Scientist: The target is ribosome maturation factor RimM from Clostridia: MAKKPLLETGRIVNTHGINGEVKVQPWSDSPDFLLDFDKFYIDGQYMKVLSSRLHKDMVLILFEGVNNINDAMRLKNKVIFIDRNDVKLEEGSWFIQDAIGLPVYNTDGAEIGKLKDVLELPGGNVFVVQGETEHLIPSKGGFIKEVDIDGERIVVELIEGM

The starting minibinder is: GGELREFRRERNRGDLRFHFVVGDDDIIIIPRLVDARDGRYTFVFTVFIFGPDGSVDVYPKIGRIVVPSPDAVDLLEARAWRVLRDVLAQ

Predicted starting complex, target first:
């Protein structure tokens, strides 16, 4: 399966002030991740970032061409994206969006379902695997043995009841 | 151990969950519907206790309750508090 070139990374949830800033809820664990990008893809086009800064757990962004509150309001509720190729990943890292839908196997080789979702919880991520039943598998604690995006498989070790 | 420092009720894409911060631990309690018939909805709870050292304890199915609606948020929340008490007493 071909990887998608655009990655969702947040949503514009409101305007901020009268000069065109928008308030972005980031979808990553760290809001400062968004500060590294000089453009975002929004509603069919790239928009250049003129400035960005943290505001509590959100990011305030001023886009080129967004000069007042009316301009900013046009962007409200839109999802923002980045180009996958603009992201430098550590060796062995992967994007959650690339793992969704992959088959999941127990360490004994049995397919237990497909990755339906990843819950990004304050203490750690939890894989939601849908087979005949739903499995909730924490990403910490040694339960996730392999995530192979290119090989299109995930391997986990289940415990009773999981 | 430790004292209760925070409680939040969260809903993500319709999925209800309860988040407690106790001492340095993040405790996530997730109600899971396991039976639905004749206007009776049976839930169990999965508990994750995330320690600050990256450890996780899992209680996969505890705190069973039967409620009259799949959206009985107040009853599920009340049971989640009891579930919290029970896992902290371990």
């Amino acid at each position: 399966m071909a990887k998608k070139p655009l990655l969702e990374t947040g949503r514009i949830v409101n305007t901020h002030g009268i000069n065109g800033e928008v308030k972005v809820q980031p979808w990553s664990d760290s809001p400062d991740f968004l500060l590294d990008f000089d453009k975002f893809y929004i509603d069919g086009q790239y928009m250049k970032v003129l400035s960005s800064r943290l505001h509590k757990d959100m990011v305030l962004i001023l886009f080129e061409g967004v000069n007042n509150i009316n301009d900013a309001m046009r962007l409200k509720n839109k999802v923002i994206f980045i180009d996958r190729n603009d992201v430098k990943l550590e060796e062995g890292s992967w994007f959650i969006q690339d793992a969704i839908g992959l088959p999941v196997y127990n360490t004994d080789g049995a397919e237990i379902g497909k990755l339906k979702d990843v819950l990004e919880l304050p203490g750690g991520n939890v894989f939601v695997v849908q087979g005949e039943t739903e499995h909730l598998i924490p990403s910490k604690g040694g339960f996730i043995k392999e995530v192979d995006i290119d090989g299109e498989r995930i391997v986990v070790e289940l415990i009773e009841g999981m | 151990g430790g004292e209760l420092r925070e409680f939040r009720r969260e809903r993500n894409r319709g999925d209800l969950r309860f988040h407690f911060v106790v001492g340095d631990d993040d405790i996530i309690i997730i109600p899971r519907l396991v039976d639905a018939r004749d206007g009776r909805y049976t839930f169990v709870f999965t508990v994750f206790i995330f320690g600050p050292d990256g450890s996780v304890d899992v209680y996969p199915k505890i705190g069973r309750i039967v409620v009259p609606s799949p959206d009985a948020v107040d009853l599920l929340e009340a049971r989640a508090w009891r579930v919290l008490r029970d896992v902290l007493a371990q």

Colleague: Every structure and binding outcome we discuss comes from computational prediction, and none is measured.

Scientist: Is Asp26Arg, in the binder's third strand, a gain-of-affinity mutation?

Colleague: No, predicted affinity is about unchanged. Neither version has a reliable placement on the target, so contacts cannot tell us what reversing the charge does. The starting design remains our reference, the best so far.

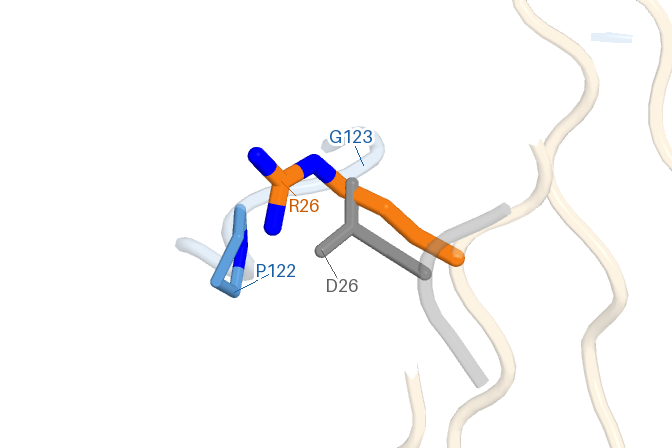
Binder mutation Asp26Arg, with the old side chain in gray, the new in orange, and target residues Pro122 and Gly123 in blue. Only one of the repeated predictions is pictured each time, with dashes for its possible hydrogen bonds; only those that persist from model to model count as bonds in the text.

Scientist: If Gly51His, in the fourth strand, were the only difference from the reference, would binding remain the same?

Colleague: No, it is predicted to increase. The binder now takes up a defined position, although the histidine makes no lasting contact with the target. Replacing a flexible glycine may steady the strand. This becomes the reference.

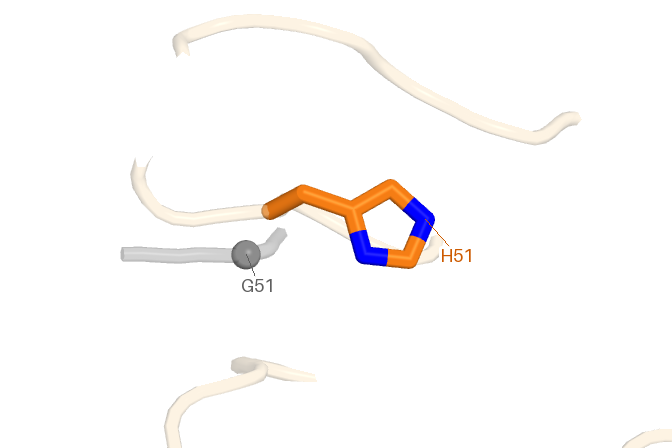
Binder mutation Gly51His, with no target residue near enough to draw.

Scientist: Would the binder bind better or worse after Phe50Ile, next door?

Colleague: Far worse, the prediction says. Binder Phe50 rests against target Gly123, Gly124 and Pro138, and with isoleucine the binder's placement becomes uncertain again. Glycines leave backbone exposed, which a flat ring probably covers better than a branched chain.

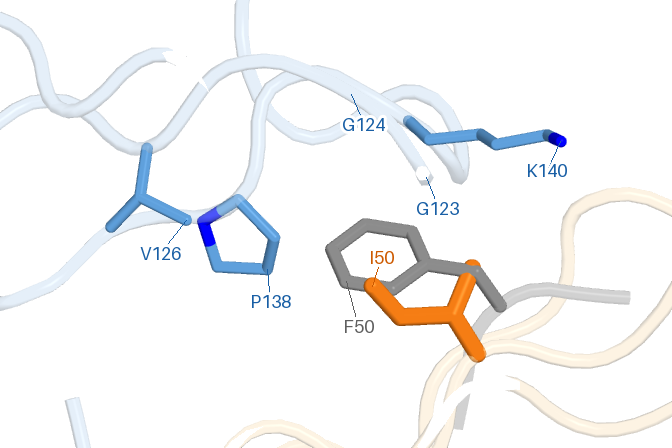
Phe50Ile beside target Gly123, Gly124 and Pro138.

Scientist: Does the binder bind the target better with Gly1Met?

Colleague: No, modelled binding is about the same. Neither residue, at the binder's N-terminal tip, consistently reaches the target, so the added hydrophobic side chain has no evident partner. Glycine stays.

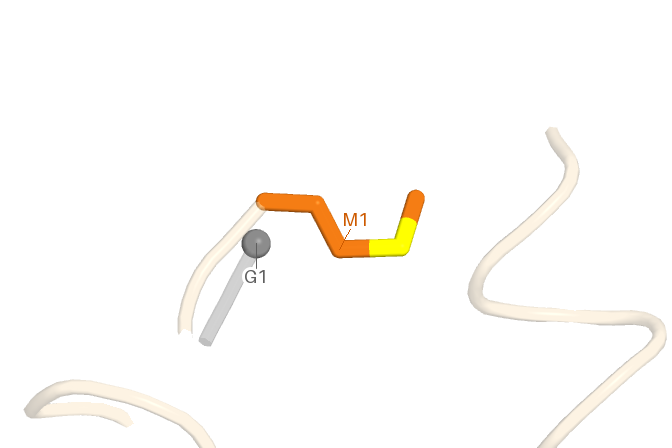
Binder mutation Gly1Met, with no target residue within drawing range.

Scientist: Is Asp15Arg, in the second strand, a gain-of-affinity mutation?

Colleague: Yes, predicted affinity improves, and the reference takes it on. Aspartate has no stable partner on the target, whereas arginine lies against target Leu119 and forms a salt bridge with Glu134, which binder Arg32 gives up. Since that bridge only changes hands, the benefit may come from the added packing or from removing a negative charge near an acidic patch.

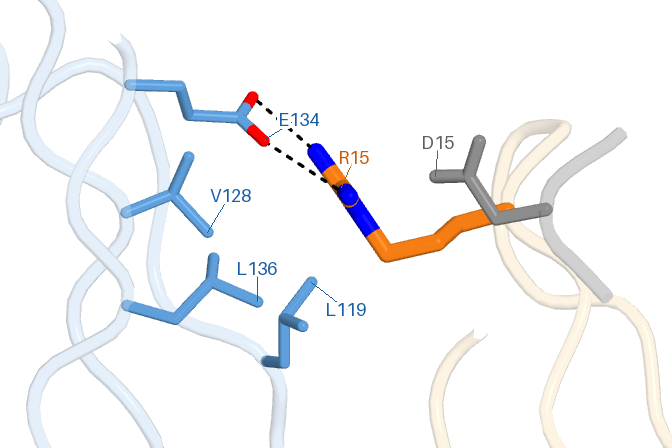
Asp15Arg beside target Leu119, Val128, Glu134 and Leu136.

Scientist: If Phe50Tyr were the only change, would binding remain the same?

Colleague: No, it is expected to fall sharply. Tyrosine keeps the contacts with target Gly123, Gly124 and Pro138, reaches Lys140 and hydrogen-bonds to the Asn125 backbone, so the contacts don't explain the loss. Perhaps accommodating the hydroxyl costs more than its bond repays.

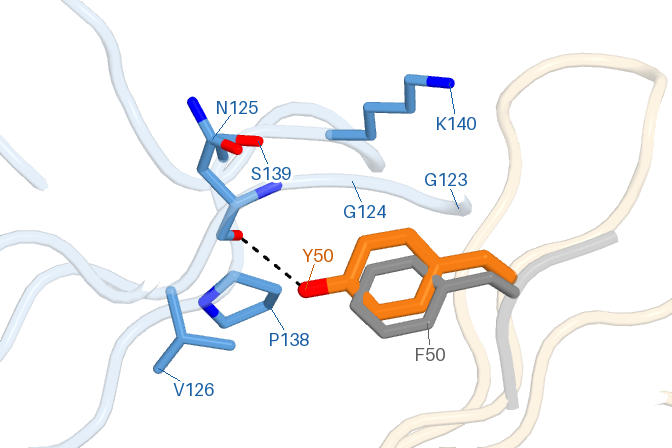
Phe50Tyr among target Gly123, Gly124, Asn125, Pro138 and Lys140.

Scientist: Would binding be better or worse after Phe50His?

Colleague: Much worse, as modelled. Histidine touches target Gly123 but loses Gly124 and Pro138. Its smaller, more polar ring seems unable to cover the patch, so the reference keeps phenylalanine.

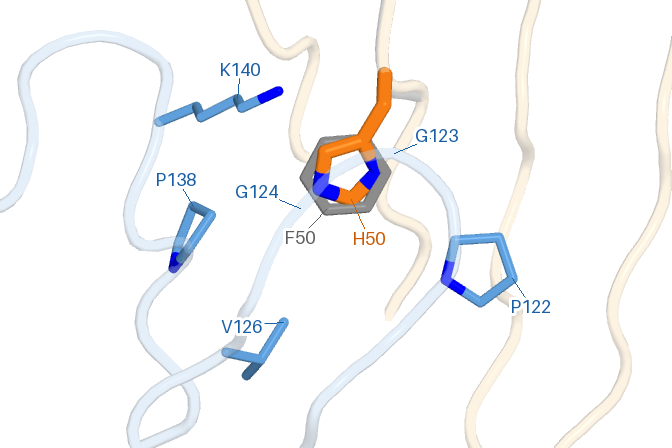
Phe50His near target Gly123, Gly124 and Pro138.

Scientist: Does the binder bind better with Arg17Tyr, in the second strand?

Colleague: Yes, far better by prediction, and this step gives a new reference. Arginine contacts target Leu121, while tyrosine spans both Leu121 and Pro122, a nonpolar surface that plausibly suits an aromatic ring. Binder Asn12 also gains contact with target Leu121 and a hydrogen bond to the Glu120 backbone, and binder Ile28 meets target Pro122, although binder Arg15 leaves target Leu119.

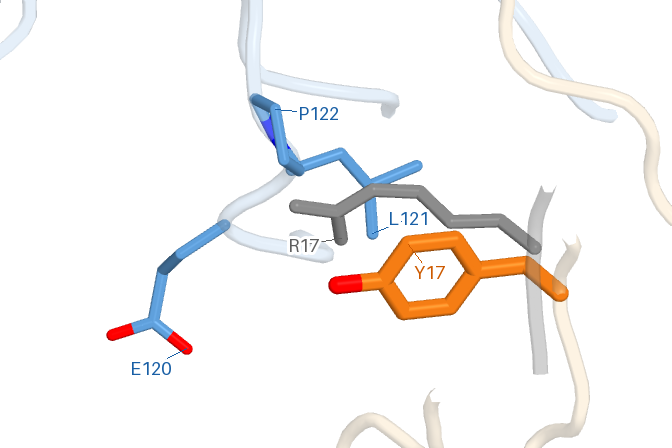
Arg17Tyr beside target Glu120, Leu121 and Pro122.

Scientist: Is Arg15His a gain-of-affinity mutation?

Colleague: No, computed affinity is essentially unchanged. Histidine trades the salt bridge with target Glu134 for contact with Leu119, which suggests that this position does not depend on the bridge. Arginine stays.

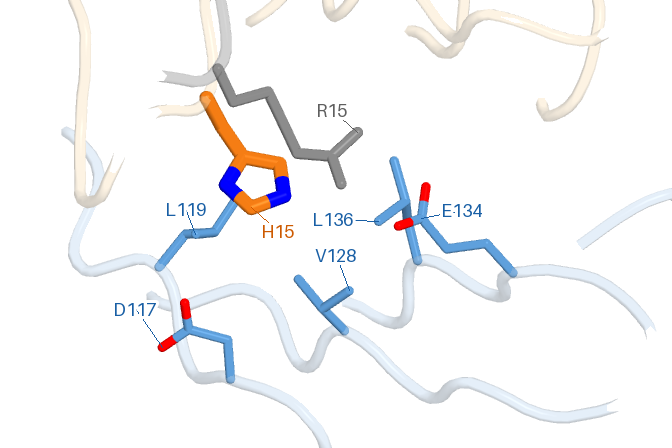
Arg15His near target Leu119 and Glu134.

Scientist: If Arg13His, in a binder loop, were the only difference, would binding remain the same?

Colleague: Yes, it is predicted to stay about level. Histidine still touches target Asp117, with a hydrogen bond replacing arginine's salt bridge. The reference is unchanged.

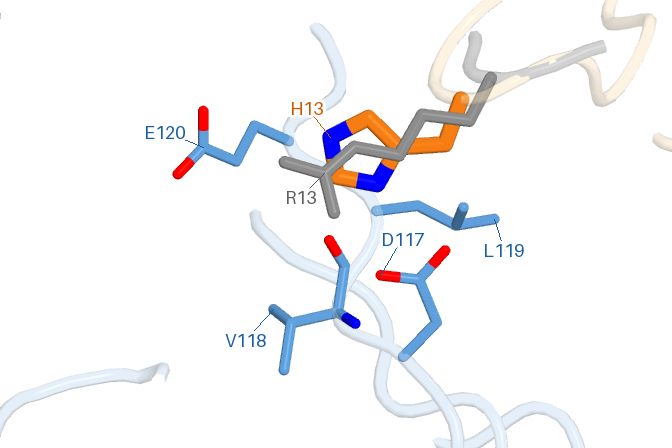
Arg13His near target Asp117, Val118, Leu119 and Glu120.

Scientist: Would the binder bind better or worse after Arg13Glu?

Colleague: Neither, predicted binding is similar, even though the salt bridge gives way to a negative charge beside target Asp117. Elsewhere, binder Arg32 and Lys61 pick up target Gly161, and binder Pro60 moves from target Met162 to Glu160. Those shifts may compensate, or water may screen the loop's charge. We keep arginine.

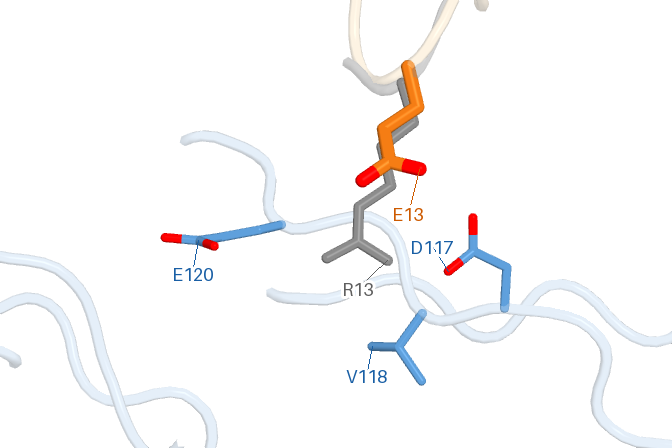
Arg13Glu near target Asp117, Val118 and Glu120.

Scientist: Does it bind better with Asn12His, in the first strand?

Colleague: No, about the same in the prediction. Both residues touch target Leu121 and hydrogen-bond to the Glu120 backbone. Histidine adds packing against target Leu119 and Glu120, and binder Arg15 regains Leu119, without evident benefit. Asparagine may already supply what matters, and it stays.

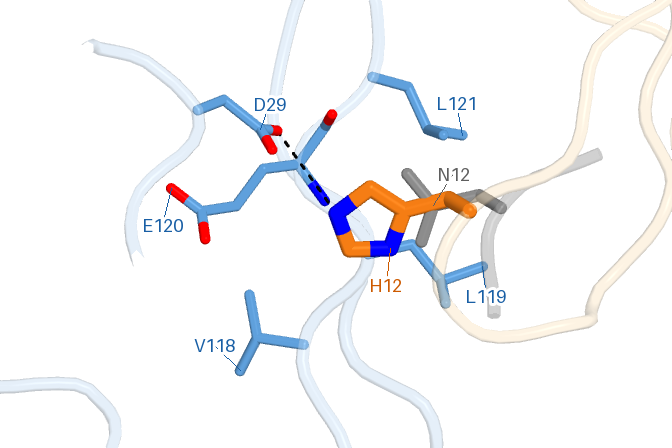
Asn12His beside target Leu119, Glu120 and Leu121.

Scientist: Is Phe50Arg a gain-of-affinity mutation?

Colleague: No, it greatly reduces predicted affinity. Arginine hydrogen-bonds to the backbone of target Pro122 and Gly124 but abandons Pro138. Binder Asn12 and Arg15 gain some packing, while binder Asp26 loses target Pro122 and Gly123, and binder Gly54 loses its backbone hydrogen bond to target Gly141. Polar bonds appear to be a poor substitute for the phenyl ring's fit.

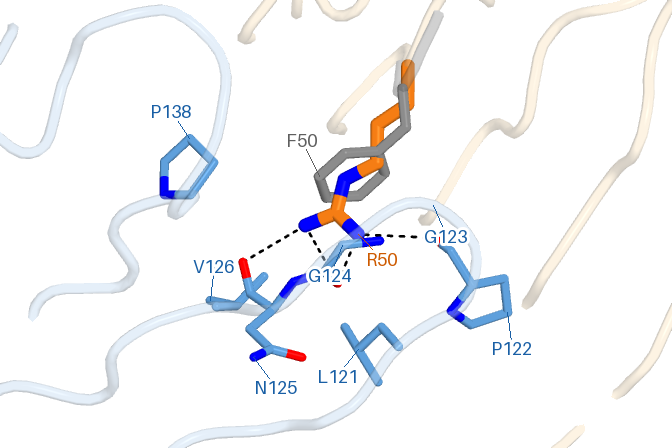
Phe50Arg among target Pro122, Gly123, Gly124 and Pro138.

Scientist: If Val56Tyr, in the fifth strand, were the only change, would binding remain the same?

Colleague: No, modelled binding drops steeply. Valine nestles against target Pro138, Lys140 and Gly141, and with tyrosine the complex has no dependable arrangement. The site is probably too tight for a large ring, so valine stays.

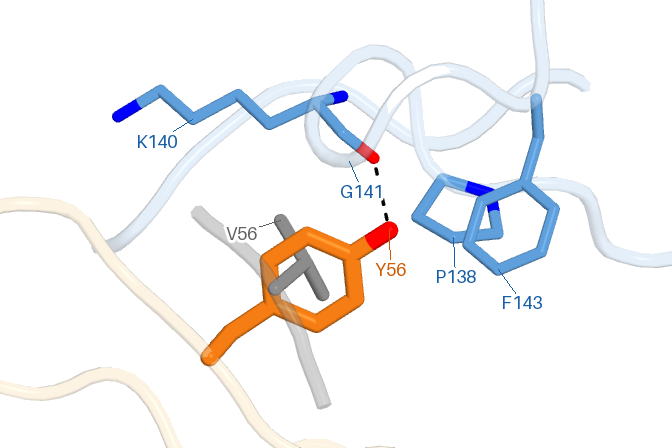
Val56Tyr near target Pro138, Lys140, Gly141 and Phe143.

Scientist: Would binding be better or worse after Arg32Gln, in the third strand?

Colleague: Better, by prediction, so it joins the reference. Glutamine preserves the contact with target Leu136 and the hydrogen bond to the Glu134 backbone, and also bonds to that glutamate's side chain. Binder Asn12 and Arg15 now touch target Leu119, and binder Val58 reaches target Pro138. With binder Arg15 already pairing with the glutamate, a neutral donor may fit better than another positive charge.

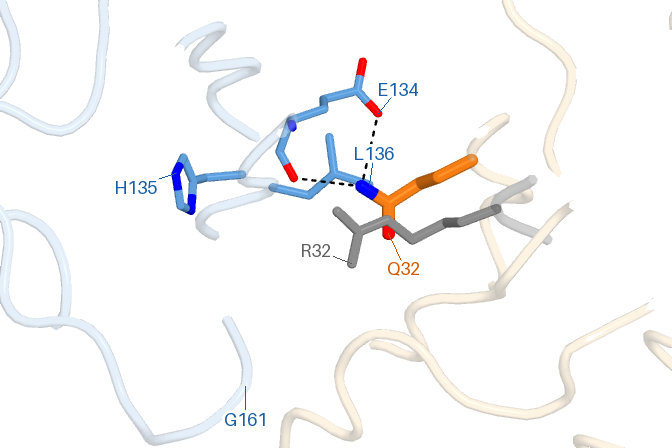
Arg32Gln beside target Glu134, His135 and Leu136.

Scientist: Does the binder bind better with Ile30Trp, on the same strand?

Colleague: No, it is predicted to bind worse. Isoleucine sits on target Leu136, and tryptophan extends to Leu119, Leu121 and Val126 as well. Binder Pro60 gains target Ile159, but binder Asn12, Arg15 and Tyr17 lose target Leu121, Leu119 and Pro122, respectively. The bulky ring seems to displace its neighbours, and we keep isoleucine.

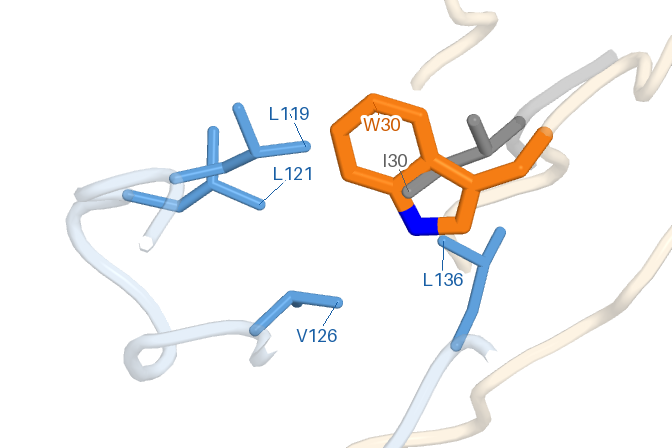
Ile30Trp among target Leu119, Leu121, Val126 and Leu136.

Scientist: Is Pro60Gln, in the fifth strand, a gain-of-affinity mutation?

Colleague: No, it reduces computed affinity. Glutamine retains target Gly161 and Met162 and adds a hydrogen bond to the Met162 backbone, while binder Thr46 meets target Leu136. However, binder Val58 loses target Pro138 and Ile159, and binder Asn12 loses target Leu119. Proline's rigidity may help hold this strand in position.

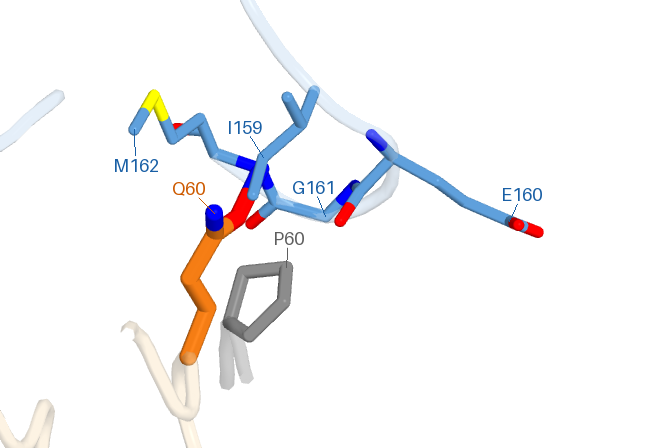
Pro60Gln beside target Ile159, Glu160, Gly161 and Met162.

Scientist: Which design ranks highest overall?

Colleague: The reference carrying Asp15Arg/Arg17Tyr/Arg32Gln/Gly51His, which has a confidently modelled interface and is predicted to bind far better than the start.

Its sequence is: GGELREFRRERNRGRLYFHFVVGDDDIIIIPQLVDARDGRYTFVFTVFIFHPDGSVDVYPKIGRIVVPSPDAVDLLEARAWRVLRDVLAQ

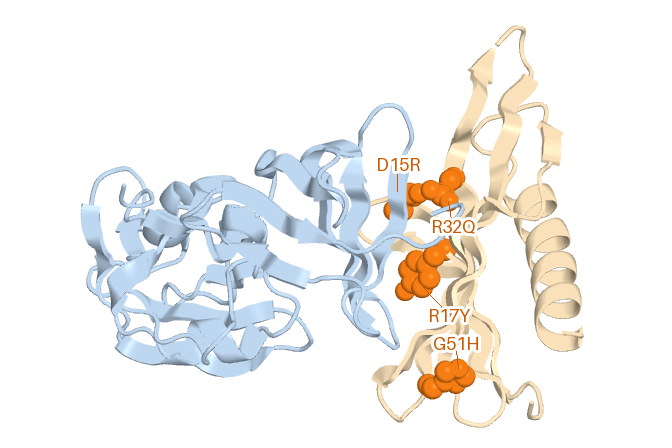
The whole final complex, with the target in pale blue, the binder in pale orange, and side chains that differ from the start as orange spheres.

Scientist: So what does this target want from a binder?

Colleague: The predictions favor closely fitted nonpolar side chains. These are phenylalanine at binder position 50 over target Gly123, Gly124 and Pro138, and tyrosine at binder position 17 over target Leu121 and Pro122. Compact residues complete the surface, with binder Ile30 on target Leu136, binder Val56 and Val58 around target Pro138, and binder Pro60 against target Gly161 and Met162.

Near target Glu134, they favor glutamine at binder position 32 and arginine or histidine over aspartate at 15. Histidine is preferred to glycine at binder position 51, perhaps for structural support, while 12 and 13 tolerate the mutations tried. They argue against replacing binder Phe50, even with a similar ring, putting large aromatics at 30 or 56, or trading binder Pro60 for an extra hydrogen bond.